# An antibody Fv against a Bacillota NADH dehydrogenase

The target, NADH dehydrogenase from Bacillota: MVITVCVGSSCHLKGSYDVINELKKFIKDYNLEDRVELKADFCMGNCLRAVSVKIDDGKCLSIKPNNVEKFFREYVLGNLQ

The starting Fv, with its heavy (H:) and light (L:) chains each numbered sequentially: VH: EVKLVESEGGLVQPGSSMKFSCTASGFEKKYGKEAWVRQVPGKGLEWVANIRRSGSTTDYLDSLKSRFIISRDNAKNILYLQMSSLKSEDTATYYCARSSKGQPYMYWGQGTTLTVSS VL: DIVMTQSQKFMSTSVGDRVSVTCKASQNIYKFLAWYQQKPGQSPKALIYSASNRYSGVPDRFTGSGSGTDFTLTINNVQSEDLAYFCQQYLFPPMTFGGGTKLEIK

In silico complex, binder last:
Amino acid sequence: MVITVCVGSSCHLKGSYDVINELKKFIKDYNLEDRVELKADFCMGNCLRAVSVKIDDGKCLSIKPNNVEKFFREYVLGNLQ
Amino acid sequence: EVKLVESEGGLVQPGSSMKFSCTASGFEKKYGKEAWVRQVPGKGLEWVANIRRSGSTTDYLDSLKSRFIISRDNAKNILYLQMSSLKSEDTATYYCARSSKGQPYMYWGQGTTLTVSS
Amino acid sequence: DIVMTQSQKFMSTSVGDRVSVTCKASQNIYKFLAWYQQKPGQSPKALIYSASNRYSGVPDRFTGSGSGTDFTLTINNVQSEDLAYFCQQYLFPPMTFGGGTKLEIK
């Protein structure tokens, strides 16, 4: 599983590095370093009020730094097979 | 194929220290967690500790955290368990175990017995 | 800690039977569940990971099912005596085991 976080200037101002740091924390806490890869990228689109994030080649989602745990439980833990 | 062999067990007195080693053979580049798991005779399995093969991150059963240290020698591919202030409750067969990518504890050693008795 | 409960400590069965060993987690562990087999005097042997995936070399008479909190190991065509089966969660440390289920062959 690859999680890609937008680090473009718009997403940077919305807290993309806070999202990255929280994702790193959850990946470590759940012992998923060998199953989940975290990447940064530019120009993912859909950079509205929140940070653009995608899983593998899926659709971009928009998440706030304070919602990273809910995202992780629902989209990462719920979809790992 | 990965093969795990624990060092010889022993009989020790309460308050003593002991160190187990686990030698692994076989080629693996990228993974995984290595662990110690113990079993009291006739009882279930108890997870003790794990370590990443890089040696950088460890987790412990909270009740053992102050007395047990998991470590490894990456050059020799040897896993260690340093046990101090041993109690009668620590009497068990100790297994080293190794995960593969996404596959917990695929490989197990033969087990080594620690007896802590006055 | 995540508690793993195997409510049946012993199960009586006969060679050729189909048995189901159950395991319950104290909280949602998704599919982060493994099953192990242990013969008397031997180390555990890995059977199932991710709730339903067999390890390489494990016969297809072993099937795992479930997700969330309720899990089952189904053993078709029982062939061995005095085997124990253990579940384990590997979602979050400590990586706790169930208490085990021992099959007793008539």
């Amino acid at each position: 599983m690859v999680i890609t976080v937008c680090v473009g200037s718009s997403c940077h101002l919305k807290g993309s590095y806070d999202v990255i740091n929280e994702l790193k924390k959850f990946i470590k806490d759940y012992n998923l370093e060998d199953r989940v890869e975290l990447k940064a990228d530019f120009c993912m689109g859909n950079c509205l009020r929140a940070v653009s994030v995608k899983i593998d080649d899926g659709k971009c989602l928009s998440i706030k730094p304070n919602n990273v745990e809910k995202f992780f439980r629902e989209y990462v833990l719920g979809n790992l097979q | 194929e990965v093969k795990l062999v624990e060092s010889e067990g022993g009989l020790v007195q309460p308050g003593s220290s002991m160190k187990f080693s686990c030698t692994a053979s076989g080629f693996e580049k990228k993974y995984g967690k290595e662990a110690w798991v113990r079993q009291v005779p006739g009882k279930g399995l108890e997870w003790v500790a794990n370590i990443r093969r890089s040696g950088s991150t460890t987790d412990y059963l909270d009740s053992l955290k102050s007395r047990f240290i998991i470590s490894r020698d990456n050059a020799k591919n040897i896993l260690y368990l340093q046990m101090s202030s041993l109690k009668s409750e620590d009497t068990a067969t100790y297994y080293c175990a190794r995960s593969s990518k996404g596959q917990p504890y695929m490989y197990w050693g033969q087990g080594t017995t620690l007896t802590v008795s006055s | 800690d995540i508690v793993m409960t195997q409510s049946q400590k012993f199960m009586s069965t006969s060679v050729g039977d189909r048995v189901s060993v159950t395991c319950k987690a104290s909280q949602n562990i998704y599919k982060f569940l493994a099953w192990y087999q242990q013969k008397p005097g031997q180390s555990p042997k890995a059977l199932i990971y991710s709730a339903s995936n067999r390890y390489s070399g494990v016969p297809d008479r072993f099937t795992g099912s479930g997700s969330g909190t309720d899990f089952t190991l189904t053993i078709n065509n029982v062939q061995s005596e005095d085997l124990a089966y253990f579940c384990q969660q590997y979602l979050f440390p400590p990586m706790t085991f169930g208490g085990g289920t021992k099959l007793e062959i008539k």

All structures and outcomes here are computational predictions, and none comes from an assay.

## CDR-L2 and CDR-L1

The first design makes the replacement L:S50V in CDR-L2. The starting Fv, which serves as the working design, has no reliable placement on the target, so the serine has no known partner. In the L:S50V variant, predicted recognition of the target is poorer than in the working design. Exchanging a hydroxyl for a branched hydrocarbon leaves the placement uncertain, and there are no contacts to explain the decline.

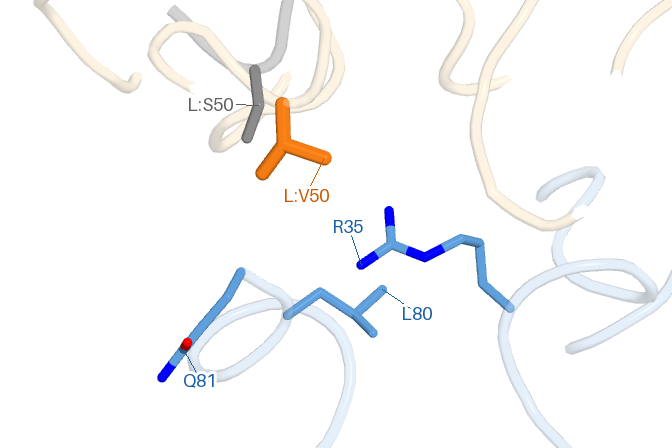
L:S50V near target R35, L80 and Q81, with the old side chain gray, the new one orange and the target's residues blue. In every panel, a dashed line is a polar contact in that particular model; the discussion ignores those that don't recur across predictions.

L:Y30H puts a smaller, more polar ring in place of a CDR-L1 tyrosine whose contacts are likewise unknown. Applied to this binder, it yields what is predicted to be a looser binder of the target. The histidine variant finds no dependable position either, and the tyrosine stays.

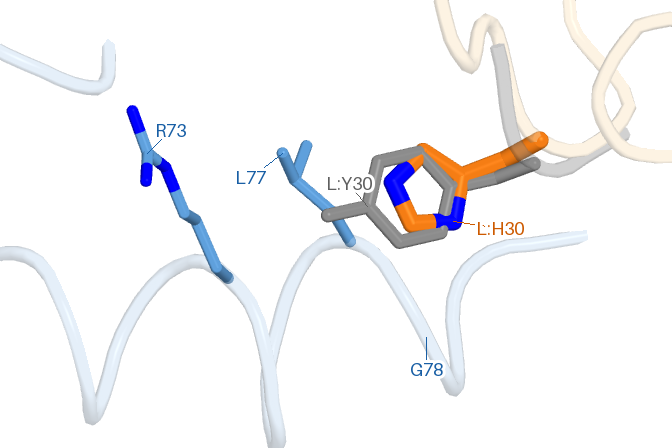
L:Y30H with target R73, L77 and G78.

L:Y30A cuts the same tyrosine back to a methyl group. Assessed by prediction, this binder underperforms the working design. The complex remains unresolved, so simply removing bulk from this position does not appear to help.

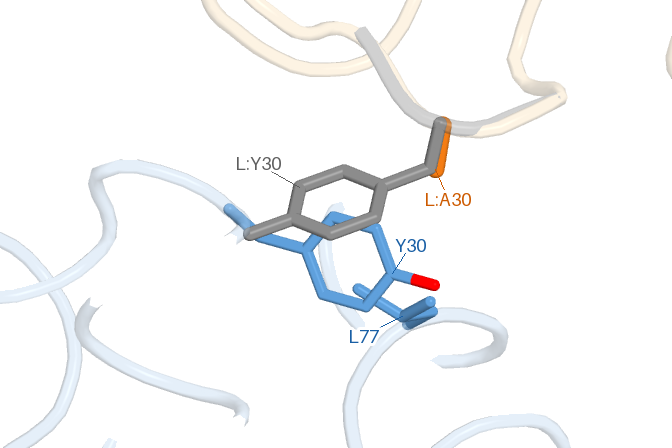
L:Y30A with target Y30 and L77, the old binder laid onto the new pose.

## CDR-H2 and the third loops

H:D59L replaces a CDR-H2 aspartate, which has no assignable contact, with a hydrophobic residue of similar shape. The expectation is that H:D59L weakens binding. Leucine gives up both the charge and the ability to accept hydrogen bonds, but without a trustworthy complex the cause cannot be traced.

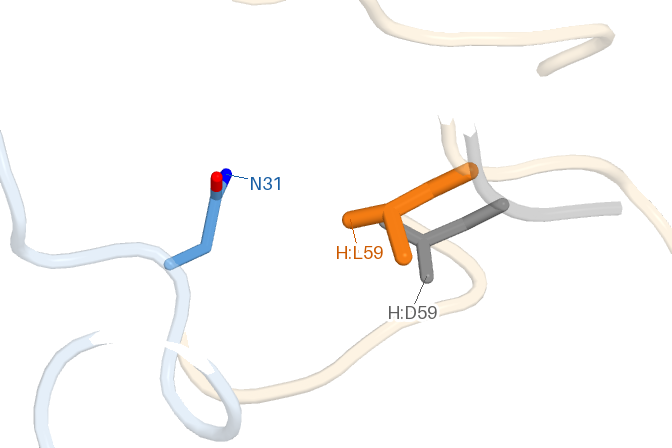
H:D59L with target N31.

H:R52Y/H:S100R/L:L91D removes a positive charge from CDR-H2, adds one to CDR-H3 and places an acid in CDR-L3. None of the original residues has an established partner. According to the prediction, this variant binds the target worse than the working design. Its placement is still uncertain, and no single replacement can be blamed.

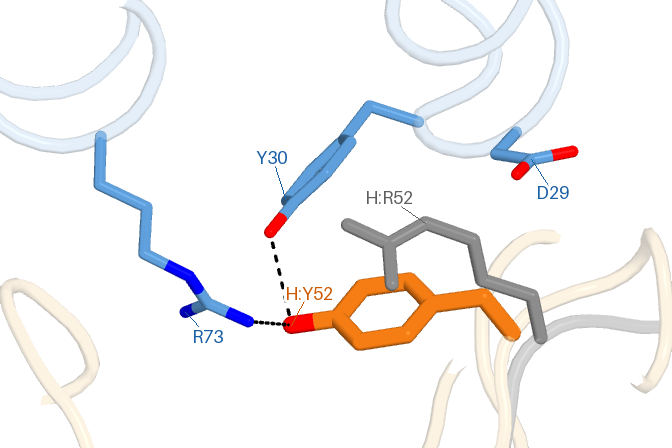
H:R52Y with target D29, Y30 and R73, the old binder laid onto the new pose.

## Position L:30 and the surrounding loops

L:Y30V exchanges the CDR-L1 tyrosine, still without defined contacts, for a short, branched side chain. Following L:Y30V, the modelled complex shows impaired binding. No reliable arrangement emerges, which suggests that hydrophobic character alone is not enough at this position. The starting Fv remains the working design.

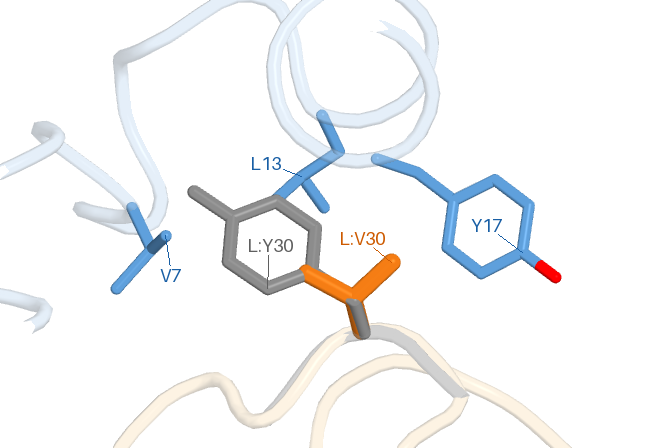
L:Y30V with target V7, L13 and Y17, the old binder laid onto the new pose.

L:Y30F keeps the ring of that tyrosine and removes only its hydroxyl. In the L:Y30F variant, predicted recognition of the target is greatly improved, and it becomes the working design. The Fv now takes a well-defined position, with L:F30 lying against target R73, L77 and G78.

These helical residues offer a largely nonpolar surface made of the arginine's hydrocarbon stem, a leucine and the space left open by a glycine. A broad hydrophobic ring plausibly covers it well. On that reading, alanine and valine are too small, histidine is too polar, and tyrosine brings a hydroxyl that is awkward to accommodate.

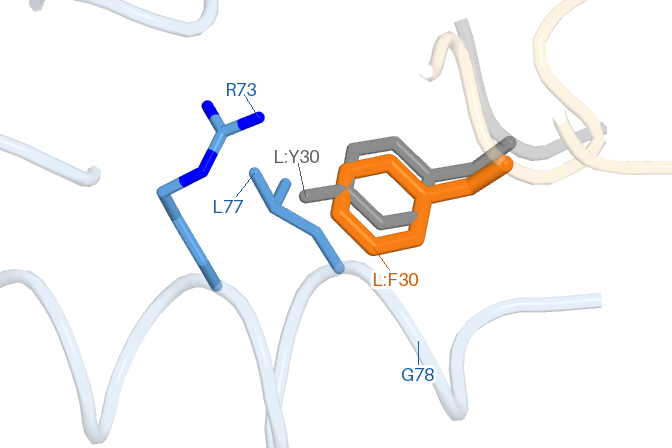
L:Y30F with target R73, L77 and G78.

H:K33Y/H:R52L/L:F30L alters both chains. In CDR-H1, H:K33 rests against target N31, hydrogen-bonds to its backbone and forms a salt bridge with target D34. H:R52 also touches N31, bonds to the backbone of target K28 and pairs with target E33, while L:F30 covers the helical patch.

Applied together, these replacements yield a much looser binder in the prediction. The defined placement is lost. Stripping positive charges from beside an acidic loop is a likely cause, as is giving up the ring at L:30, but their shares cannot be separated.

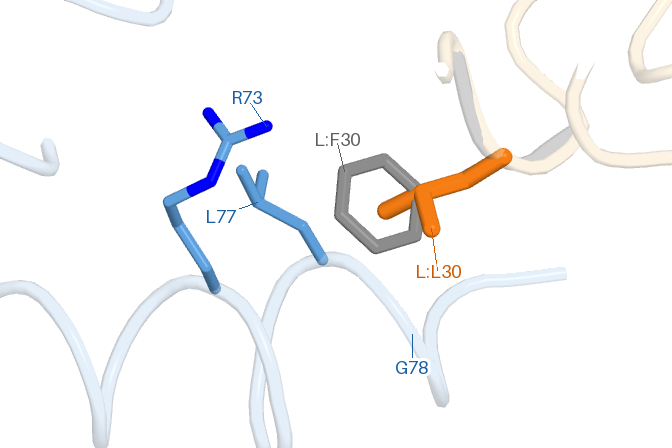
L:F30L with target R73, L77 and G78, the variant laid onto the earlier design's pose.

L:F92R concerns a CDR-L3 phenylalanine that leans on target D29 and Y30. Assessed computationally, the binder falls short of the working design. The arginine keeps the contact with target Y30, but loses the one with D29 and forms no salt bridge to it. A flat ring probably fits this piece of helix better than a flexible, charged chain, even with an acid nearby.

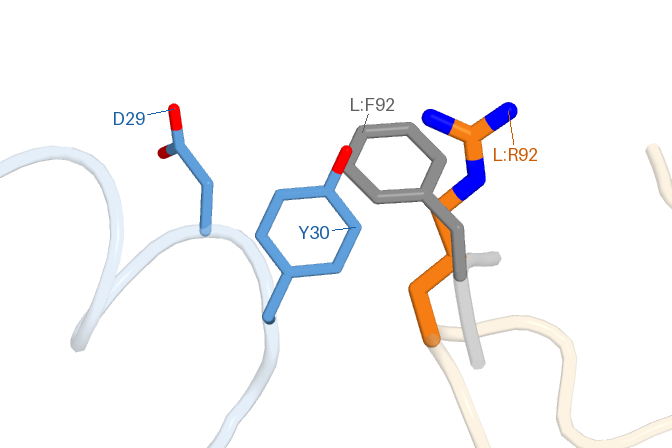
L:F92R with target D29 and Y30.

H:R53L/H:G102K/L:F30W combines replacements in three loops. H:R53 in CDR-H2 has no persistent contact, H:G102 in CDR-H3 only grazes target D34 and R35, and L:F30 sits on target R73, L77 and G78. The combination is expected to strengthen binding, and it is carried forward whole as the working design.

H:L53 stays clear of the target, H:K102 lies along target R35, and L:W30 covers the same patch with a larger ring. Elsewhere, H:Y31 meets target D34, the backbone of H:G32 hydrogen-bonds to D34, and H:N50 hydrogen-bonds to target N31. H:R52 gives up its contact with N31 and its bond to the K28 backbone. Broader packing and the rearranged hydrogen bonds may both contribute, but the gain cannot be credited to any one replacement.

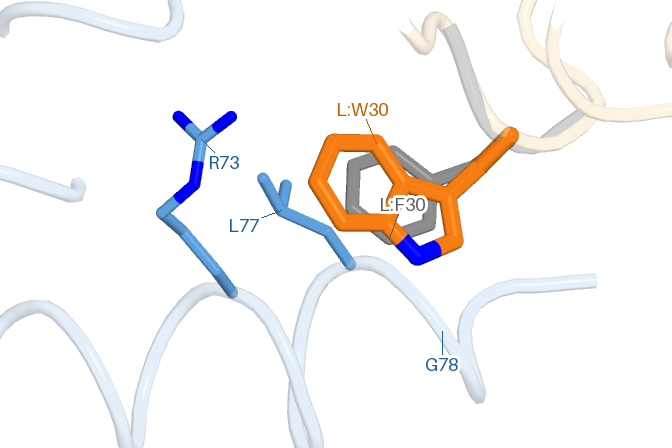
L:F30W with target R73, L77 and G78.

## CDR-H1

H:K33R keeps the positive charge of a lysine that, in the current working design, touches target N31 and bonds to its backbone. According to the prediction, the H:K33R variant binds the target better, and it becomes the working design. The arginine still touches and hydrogen-bonds to N31, and it adds a salt bridge with target E33. Its longer reach and branched guanidinium group probably let it serve the asparagine and the glutamate at once.

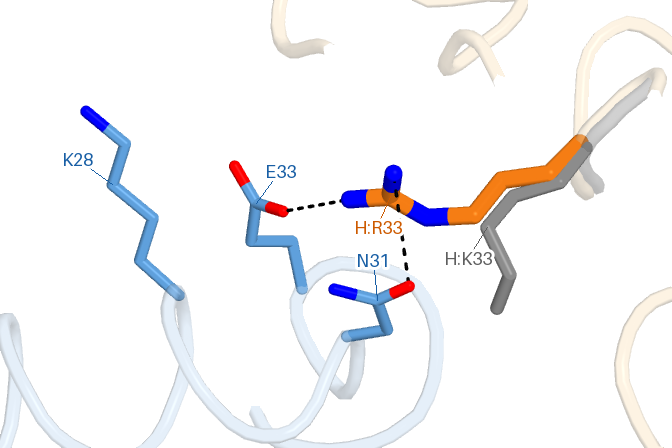
H:K33R with target K28, N31 and E33.

H:G32K adds a long, basic side chain to the neighboring glycine, whose backbone hydrogen-bonds to target D34. Following H:G32K, the modelled complex shows severely impaired binding. The lysine rests against D34 without that backbone bond. H:R33 gains a salt bridge to D34, but H:N50 and H:D59 lose their hydrogen bonds to target N31, and H:T57 no longer lies against target K28.

Glycine likely permits a close approach or a loop shape that lysine disturbs. A new charge pair does not seem to repay the disruption around N31.

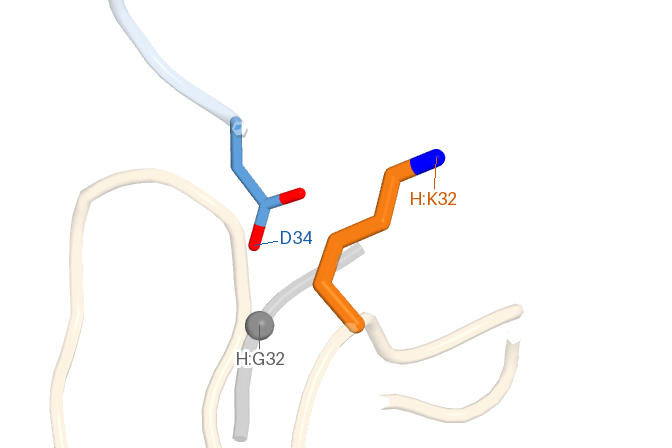
H:G32K with target D34.

## CDR-L3 and the loops beside it

L:Y90L replaces a CDR-L3 tyrosine that makes no lasting contact with the target. In the L:Y90L variant, predicted recognition is far poorer than in the working design, and the Fv can no longer be placed reliably. Direct contacts do not explain this. The tyrosine may support the shape of CDR-L3 or its fit against the heavy chain.

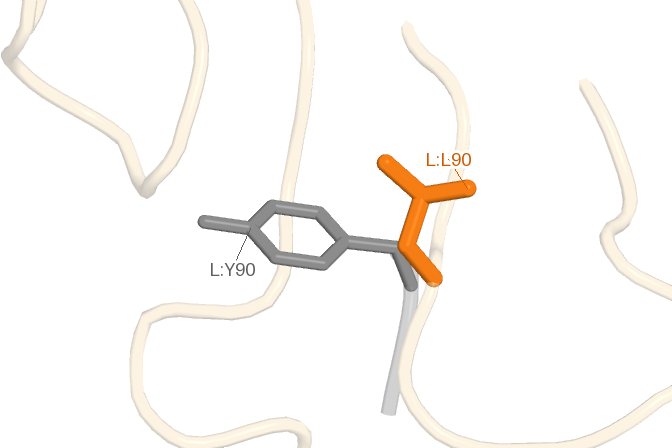
L:Y90L, with no target residue close enough to be drawn.

H:R33F/L:L91F/L:F92I changes the arginine that engages target N31 and E33, together with two CDR-L3 residues. L:L91 nestles against target Y30 and L77, and L:F92 against target D29 and Y30. Applied to this binder, the set yields a far looser predicted complex, with no dependable orientation.

Phenylalanine cannot supply the arginine's hydrogen bond or salt bridge. The light-chain replacements preserve hydrophobicity but change shape, which could spoil a close fit. Any of the three may be responsible.

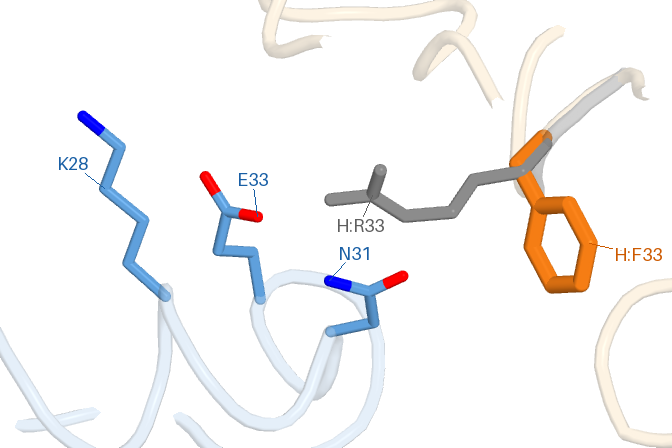
H:R33F with target K28, N31 and E33, the variant laid onto the earlier design's pose.

L:P93I replaces a CDR-L3 proline that sits against target N31. Assessed in the model, the binder underperforms the working design by a wide margin. The isoleucine still touches N31, and new contacts appear: H:R33 pairs with target D34, L:F32 meets target L32, and the L:Y90 backbone bonds to N31. However, H:Y31 and H:G32 lose their hold on D34, and H:N50 loses its bond to N31.

Proline restricts the backbone, so its removal probably lets the loop shift and unsettles the heavy-chain contacts. As with H:G32K, losing the bonds from H:G32 and H:N50 accompanies a large predicted decline.

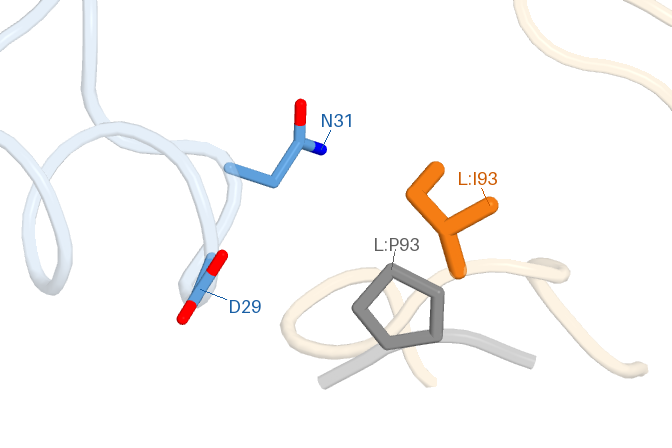
L:P93I with target D29 and N31.

H:T57S removes a methyl group from a CDR-H2 threonine that lies against target K28 and hydrogen-bonds to target E33. The expectation is that H:T57S leaves binding about unchanged. The serine only brushes those residues, which suggests that the threonine's contacts contribute little. The working design keeps H:T57.

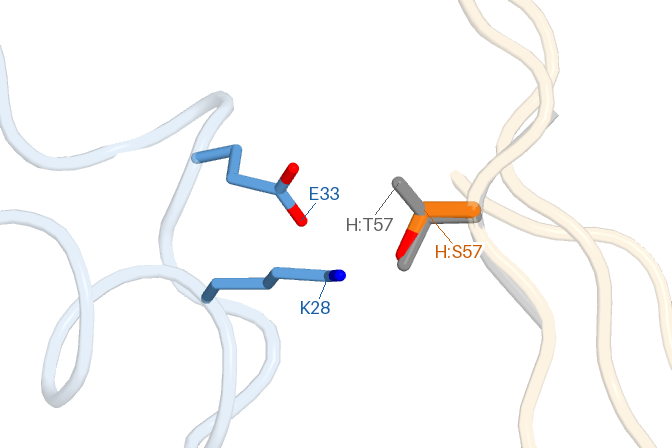
H:T57S with target K28 and E33.

L:W30Q/L:F32E/L:M95D makes three hydrophobic residues polar or acidic. L:W30 covers target R73, L77 and G78, L:F32 in the same loop contacts target L77 and L80, and L:M95 in CDR-L3 adjoins target N31. According to the prediction, this variant binds far worse than the working design.

No reliable complex remains. Glutamine and glutamate are poor partners for a leucine-rich surface, and the aspartate may bring negative charge close to the target's acidic loop. These are plausible costs, though none is tested alone.

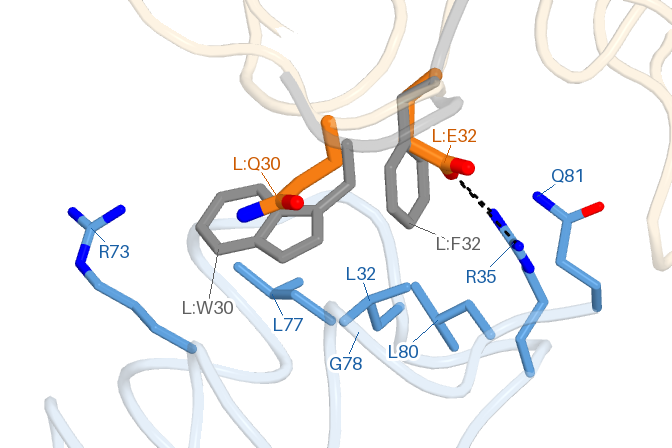
L:W30Q and L:F32E with target L32, R35, R73, L77, G78, L80 and Q81.

H:R33K/H:T57I/L:L91I restores the lysine at H:33 and introduces two isoleucines. The outgoing H:R33 engages target N31 and E33, H:T57 contacts target K28 and E33, and L:L91 touches target Y30 and L77. Following these replacements, the modelled complex shows greatly impaired binding and loses its defined arrangement.

An earlier working design holds its position with lysine at H:33, so that reversal is unlikely to be the whole explanation. Isoleucine at H:57 lacks the hydroxyl that threonine and serine share, and at L:91 it moves the branch point toward the backbone. Either could add to the loss.

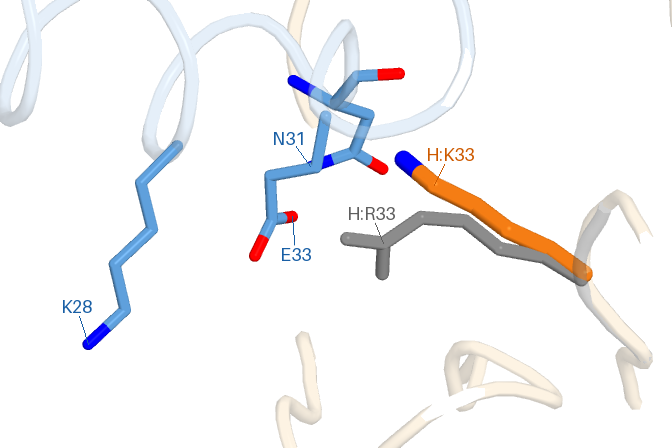
H:R33K with target K28, N31 and E33, the variant laid onto the earlier design's pose.

## The whole interface

The best design overall carries H:K33R/H:R53L/H:G102K/L:Y30W. It has a confidently modelled interface and is predicted to bind far better than the starting Fv.

Its sequence is: VH: EVKLVESEGGLVQPGSSMKFSCTASGFEKKYGREAWVRQVPGKGLEWVANIRLSGSTTDYLDSLKSRFIISRDNAKNILYLQMSSLKSEDTATYYCARSSKKQPYMYWGQGTTLTVSS VL: DIVMTQSQKFMSTSVGDRVSVTCKASQNIWKFLAWYQQKPGQSPKALIYSASNRYSGVPDRFTGSGSGTDFTLTINNVQSEDLAYFCQQYLFPPMTFGGGTKLEIK

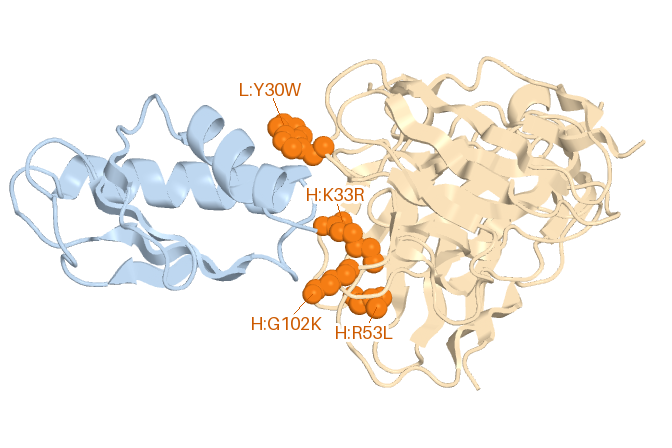
The whole final complex, with the target pale blue, the binder pale orange and the side chains that differ from the start as orange spheres.

On the target's surface formed by Y30, R73, L77, G78 and L80, the predictions favor hydrophobic cover from the light chain. The clearest preference is for a large hydrophobic ring at L:30, where phenylalanine is favored on its own and tryptophan as part of a combination. L:F32 and L:L91 extend that cover, and L:F92 suits target D29 and Y30 better than arginine does.

On the target loop from N31 to R35, the predictions favor hydrogen bonds and well-placed positive charge. Target N31 takes bonds from H:R33, H:N50 and H:D59, with L:P93 and L:M95 alongside. Arginine is preferred to lysine at H:33, where it reaches target E33, and H:R52 pairs with both E33 and D34. H:Y31 and the backbone of H:G32 meet D34, while H:K101 and H:K102 lie against target R35. At H:57, either threonine or serine serves.

The predictions argue against small or polar side chains at L:30, and against combinations that remove the heavy chain's basic contacts or put acids into the light chain's hydrophobic face. They also favor keeping H:G32, L:Y90 and L:P93, whose value seems to lie in holding the loops in the shapes that the other contacts need.